# Helical minibinder variants against a CBS domain protein

The starting design was a 63-residue minibinder that laid two helices against a CBS domain-containing protein from Sulfolobales. All structures and binding effects described here were computed, and none was measured in the laboratory.

Target sequence: MKAVKNYMSSPVFQVEANTSIQEVCKLMMERGVGSVIVTENGEPKGIFTDRDAVRAFSMGLNPTDEVRLASTMGNLITVDEDTDVFVAIDIMTKNKIRHLPVKDKEGKIIGMFAITDISKALHDVFP

Starting binder sequence: MTEGERIRERFFDLMREANPMFFEVQRLAPSGAGGAEREARLVERRLRPVIDQAIPTLARLLS

Co-folded model of the target and the binder:
Amino acid sequence: MKAVKNYMSSPVFQVEANTSIQEVCKLMMERGVGSVIVTENGEPKGIFTDRDAVRAFSMGLNPTDEVRLASTMGNLITVDEDTDVFVAIDIMTKNKIRHLPVKDKEGKIIGMFAITDISKALHDVFP
Amino acid sequence: MTEGERIRERFFDLMREANPMFFEVQRLAPSGAGGAEREARLVERRLRPVIDQAIPTLARLLS
Repeated sequence: MKAVKNYMSSPVFQVEANTSIQEVCKLMMERGVGSVIVTENGEPKGIFTDRDAVRAFSMGLNPTDEVRLASTMGNLITVDEDTDVFVAIDIMTKNKIRHLPVKDKEGKIIGMFAITDISKALHDVFP
Repeated sequence: MTEGERIRERFFDLMREANPMFFEVQRLAPSGAGGAEREARLVERRLRPVIDQAIPTLARLLS
């Protein structure tokens, strides 16, 4: 069994929902990440991705608009760090999501299992 | 539907097919010999072509 923690990206950056789209995109560029967790009062509530940034631009949102306006907000679908990678792939497949936050045993988000990580997992299992 | 959306759906369709076969192989093929091992190899032969399609489909999606 291959656990998601062996393939996930860390650390995961979090931004408050009232942070501007521009500031979040700048953070993502500076840190080299494709997604961030969006928090409300420190609580994880959503995800903002590079695809969300492209969509926001195409829709004519202002760079100063709050990131929540361009984010997928609501209950996050997550897995624990010891989740089998194929279970994680199945969850992503069934829910049609590209980014899956990974939690430790205390419920803290410690990593992100993304669609690019599926490639690494498949190559490891099927050399 | 966009081309990228079509490629993503194709990849997820392939994985919906592959995932149950992969779990079946894991259930059947602990170390050792026997009928369960032979059955696991038969499932693996059906699984491999699906994975062989899924990997390049994913590469197209990520490009």

On binder helix 1, F11, F12, M15, F22 and F23 covered a largely hydrophobic surface running from target I115 and I118 to F86 and V87, while binder N19 hydrogen-bonded to target D90. On helix 2, L47, R48 and I51 gathered around target F126, and I55, L58, L61 and L62 followed the target helix spanning I115 to H123.

## 1. R48H/L58V

Binder R48 rested against target F126, and L58, further along helix 2, met target I118 and S119. Predicted binding was reduced. The mutant could not be placed reliably, so its contacts were unknown. Both side chains became shorter and may have lost reach, but their effects could not be separated.

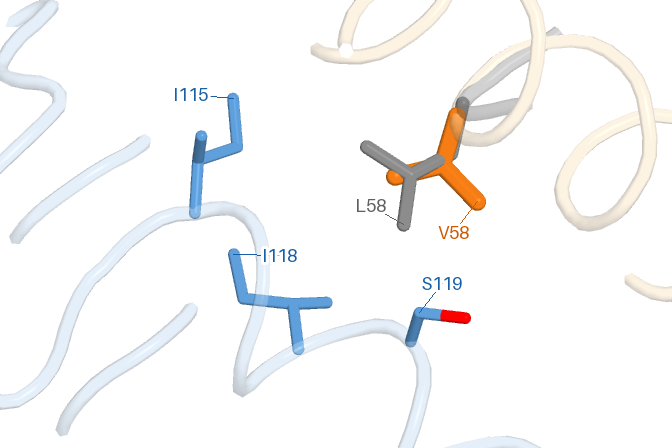
L58V overlaid on the earlier pose near target I115, I118 and S119, with the old side chain gray, the new one orange and target residues blue. Only one of the repeated predictions is pictured each time, with dashes for its possible hydrogen bonds; only those that persist from model to model count as bonds in the text.

## 2. R48E

This change reversed the charge of the binder arginine lying against target F126. The mutant was a far poorer predicted binder, with no dependable pose. Arginine can lay its long chain and cationic tip over an aromatic ring, a role glutamate probably filled badly.

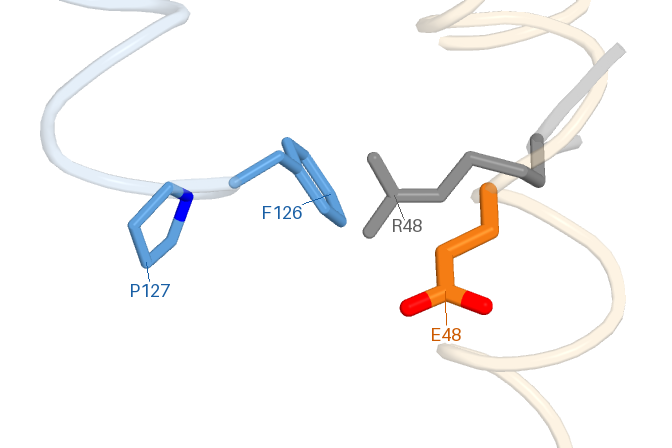
R48E beside target F126 and P127.

## 3. F12W

On helix 1, F12 sat against target T93 and I115. Predicted binding was improved with tryptophan, and F12W entered the working design. W12 kept both contacts and added target M92, although binder M15 lost its contact with target I89. The larger ring likely filled this part of the surface more completely.

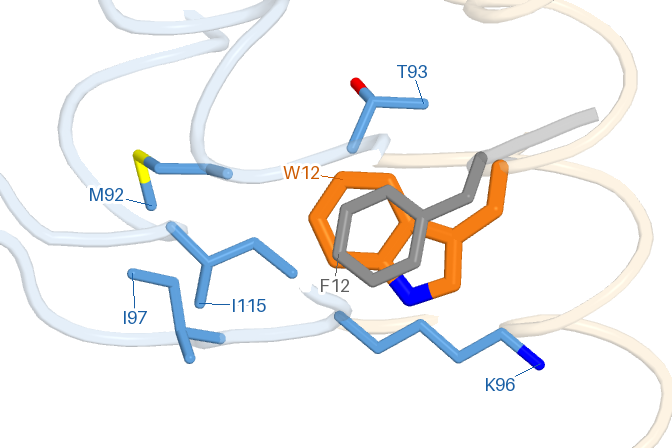
F12W among target M92, T93, K96, I97 and I115.

## 4. F22T

In the working design, F22 on helix 1 touched two target rings, F86 and F126. Threonine was predicted to be severely damaging, and no trustworthy complex emerged. A small, partly polar side chain presumably left those rings poorly covered.

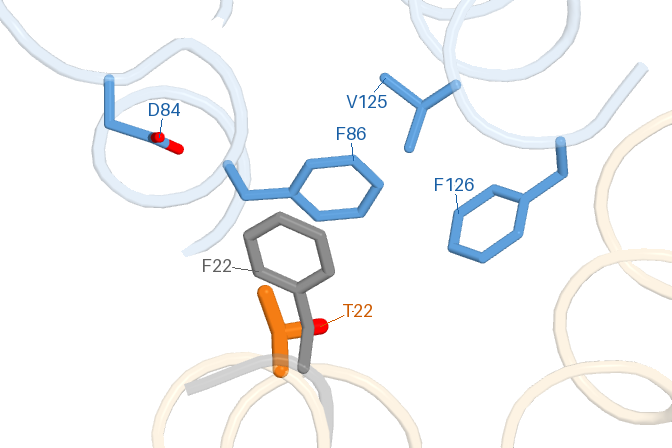
F22T superimposed on the earlier pose near target F86, V125 and F126.

## 5. F23V

The neighboring binder residue, F23, lay across target F86, V87 and D90. Predicted affinity decreased sharply with valine. The pose was uncertain, but valine was probably too short to span the same patch, and it is also less suited to a helix.

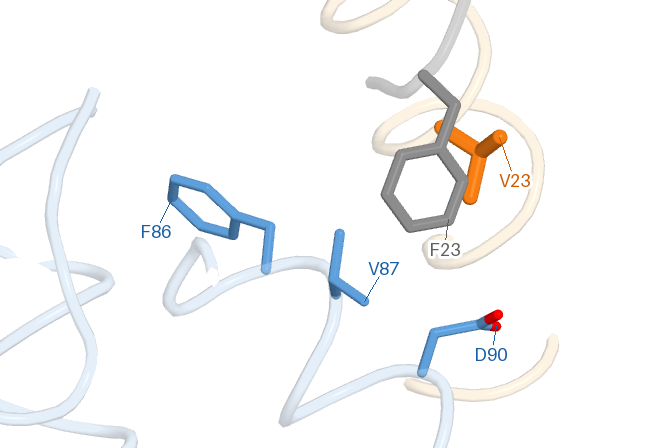
F23V facing target F86, V87 and D90.

## 6. M15R/L62A

M15 in the middle of helix 1 contacted target L122, while L62 at the end of helix 2 contacted target T116. The pair was predicted to diminish binding greatly, leaving the binder's placement unresolved. Burying a charge at position 15 was a plausible cause, though trimming L62 may have contributed.

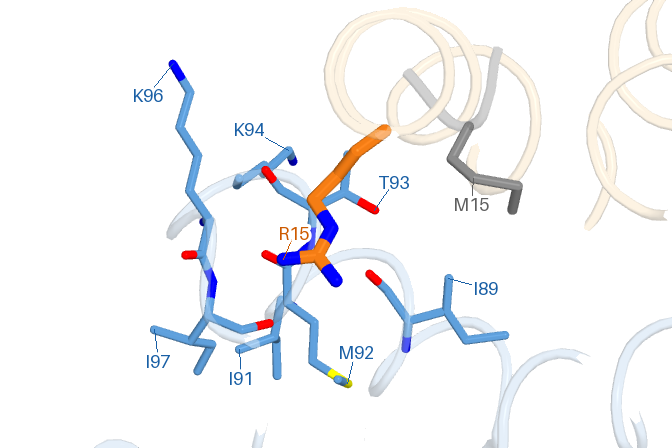
M15R overlaid on the earlier pose near target I89, M92, T93 and K96.

## 7. N19D/L62F

Binder N19 hydrogen-bonded to target D90, and binder L62 leaned on target T116. Predicted binding was much reduced, and the mutant had no convincing pose. Aspartate would replace a hydrogen-bond donor with a negative charge beside D90, which suggested repulsion. The bulkier F62 could also have been at fault.

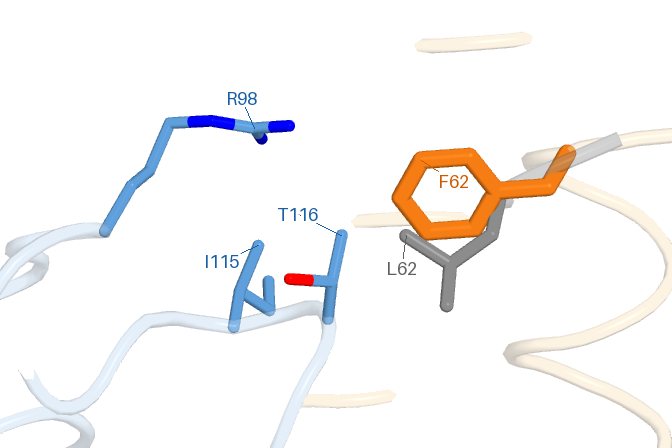
L62F placed on the earlier pose beside target R98, I115 and T116.

## 8. E9L/I51Q

E9 on helix 1 only grazed target K96, whereas I51 on helix 2 helped enclose target F126. This mutant was a much poorer predicted binder, too uncertain in position to assign contacts. A polar amide may have disrupted the hydrophobic cluster around F126, and removing an acid near K96 may have added to the cost.

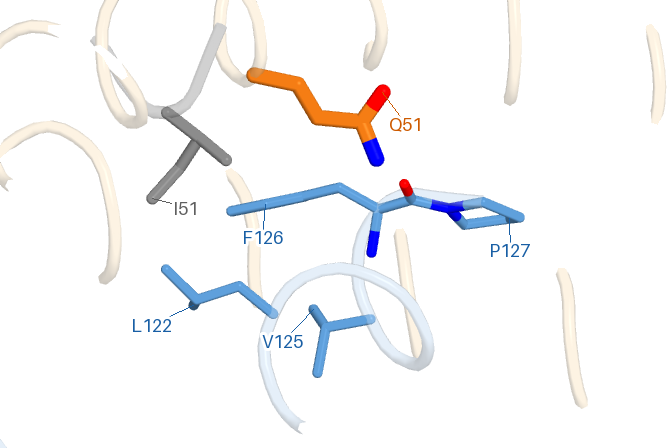
I51Q near target L122, V125, F126 and P127.

## 9. F22I

Isoleucine replaced the binder phenylalanine that touched target F86 and F126. Predicted affinity increased greatly, and F22I joined F12W in the working design. I22 touched the same two rings, so the contacts alone did not explain the gain. Taken with F22T, the result suggested that the site needed a fully hydrophobic side chain and fitted a compact one better than a phenyl ring.

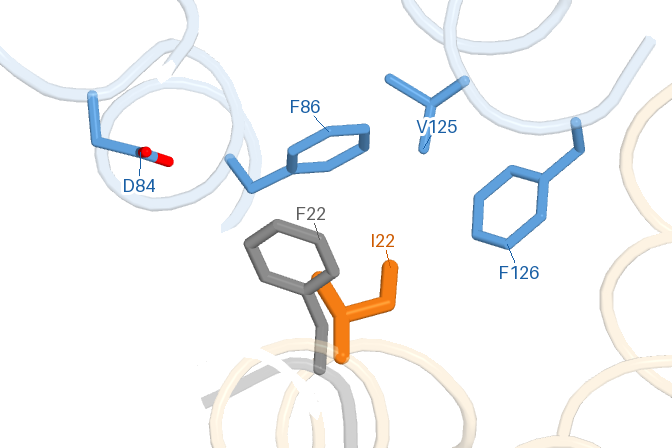
F22I with target D84, F86, V125 and F126.

## 10. F23Y/Q26R

Binder F23 covered target F86, V87 and D90, and Q26, a turn further along helix 1, hydrogen-bonded to target D84. Together the changes were predicted to be highly damaging. R26 formed a salt bridge with D84, but Y23 retained only the V87 contact. Lost packing may have outweighed the new charge pair, although neither change was tried alone.

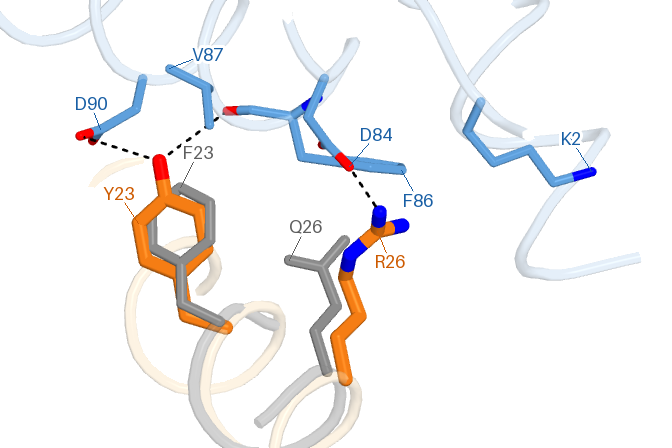
F23Y/Q26R opposite target D84, F86, V87 and D90.

## 11. F11L/M15R

On helix 1, F11 and M15 met target I118 and L122, respectively. Predicted affinity decreased steeply, and no reliable arrangement was found. Both mutants containing M15R fared badly, consistent with a charge being unwelcome in the hydrophobic center. Each carried another change, however, and here the smaller L11 may also have loosened the packing.

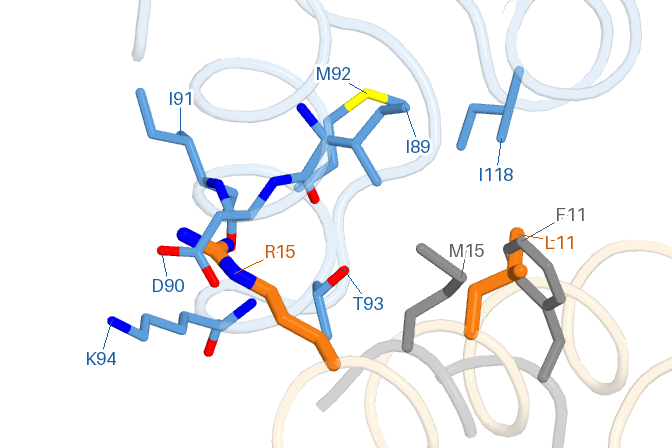
F11L/M15R superimposed on the earlier pose near target I89, D90, M92, T93 and I118.

## 12. Q26L

Leucine replaced the binder glutamine that hydrogen-bonded to target D84. The change was predicted to diminish binding strongly, and the pose became uncertain. Leucine cannot donate that bond, and a nonpolar group probably made a poor neighbor for the carboxylate.

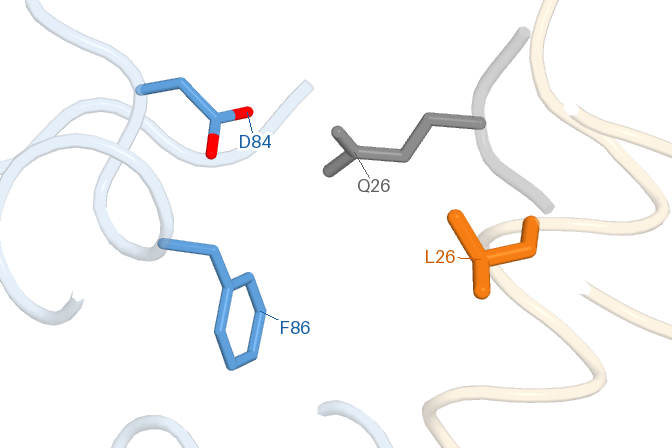
Q26L overlaid on the earlier pose beside target D84 and F86.

## 13. R8E

Binder R8, early in helix 1, touched target R98 and held its positive charge close to both R98 and target R51. Glutamate was predicted to boost binding, and R8E was carried forward. E8 formed salt bridges with both arginines while staying against R98, so the gain likely came from turning repulsion into attraction. Target T93 also gained a contact with binder M15 and a hydrogen bond with binder N19.

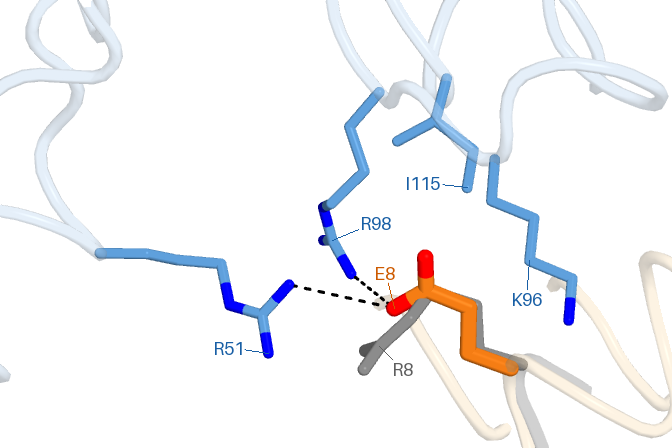
R8E with target R51, K96, R98 and I115.

## 14. L62K

Near the binder's C-terminus, L62 rested on target T116. Predicted binding was essentially unchanged with lysine, and the working design kept leucine. K62 still touched T116, and binder F11 picked up target I115. At this edge of the interface, lysine's carbon chain could probably stand in for leucine while its charge stayed in solvent.

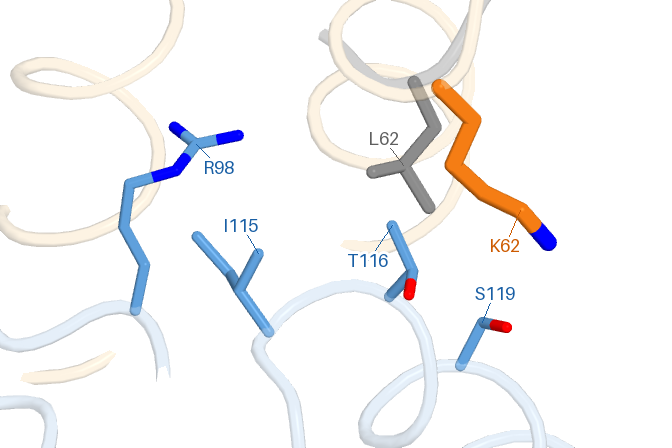
L62K near target R98, I115, T116 and S119.

## 15. R16A/P30A

Binder R16 lay against target T93, close to the positive charge of target K96, while P30, also in helix 1, had no consistent target contact. The mutant was a better predicted binder and became the working design. A16 only brushed T93, A30 still lacked a steady partner, and a salt bridge between binder E9 and target K96 was lost. Relief of charge repulsion, a more regular helix without proline, or both could have accounted for the gain.

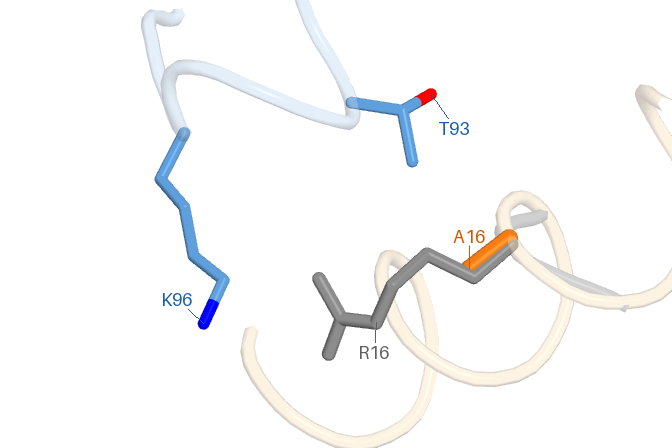
R16A beside target T93 and K96.

## 16. N19L

Binder N19 now hydrogen-bonded to target D90 and T93. Leucine was predicted to be tolerated, with no clear gain, so asparagine stayed. L19 gave up the hydrogen bonds and nestled against target F86, I89, D90 and T93. The added hydrophobic contact apparently balanced the lost polar bonds.

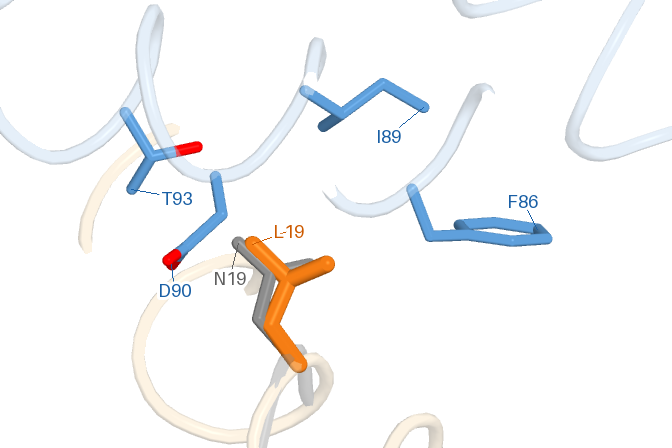
N19L among target F86, I89, D90 and T93.

## The best design and what the target favored

The best design carried R8E/F12W/R16A/F22I/P30A. It was a far better predicted binder than the start, and its interface was modelled with confidence.

Final binder sequence: MTEGERIEERFWDLMAEANPMIFEVQRLAASGAGGAEREARLVERRLRPVIDQAIPTLARLLS

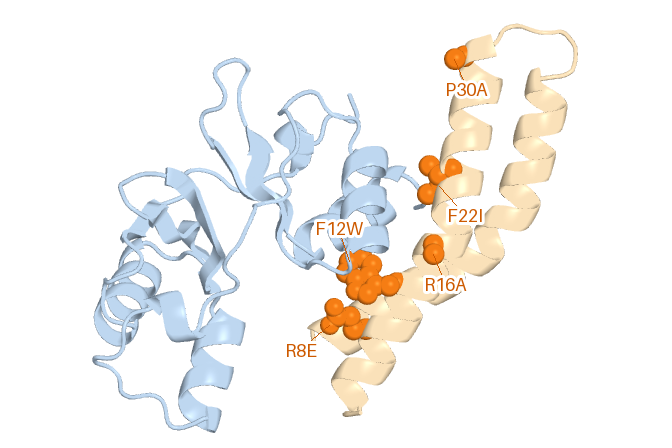
The final complex, with the target pale blue, the binder pale orange and side chains that differ from the start as orange spheres.

The predictions favored a hydrophobic stripe on binder helix 1: F11 against target I115 and I118, a large aromatic at 12 reaching target M92, methionine at 15 against target L122, isoleucine at 22 against target F86 and F126, and phenylalanine at 23 over target F86 and V87. On helix 2, they favored keeping R48 and I51, which joined L47 around target F126, while I55 and L58 lined the adjoining target helix.

Around that core, they favored an acid at binder position 8 facing target R51 and R98, and glutamine at 26 as a hydrogen-bond donor to target D84. Alanines at 16 and 30 were favored as a pair. Position 19 accepted asparagine or leucine, and position 62 leucine or lysine.

The clearest things to avoid in the binder were an acid at 48, threonine at 22, valine at 23 and leucine at 26. Paired changes also argued, less firmly, against arginine at 15, aspartate at 19, tyrosine at 23 and a polar residue at 51.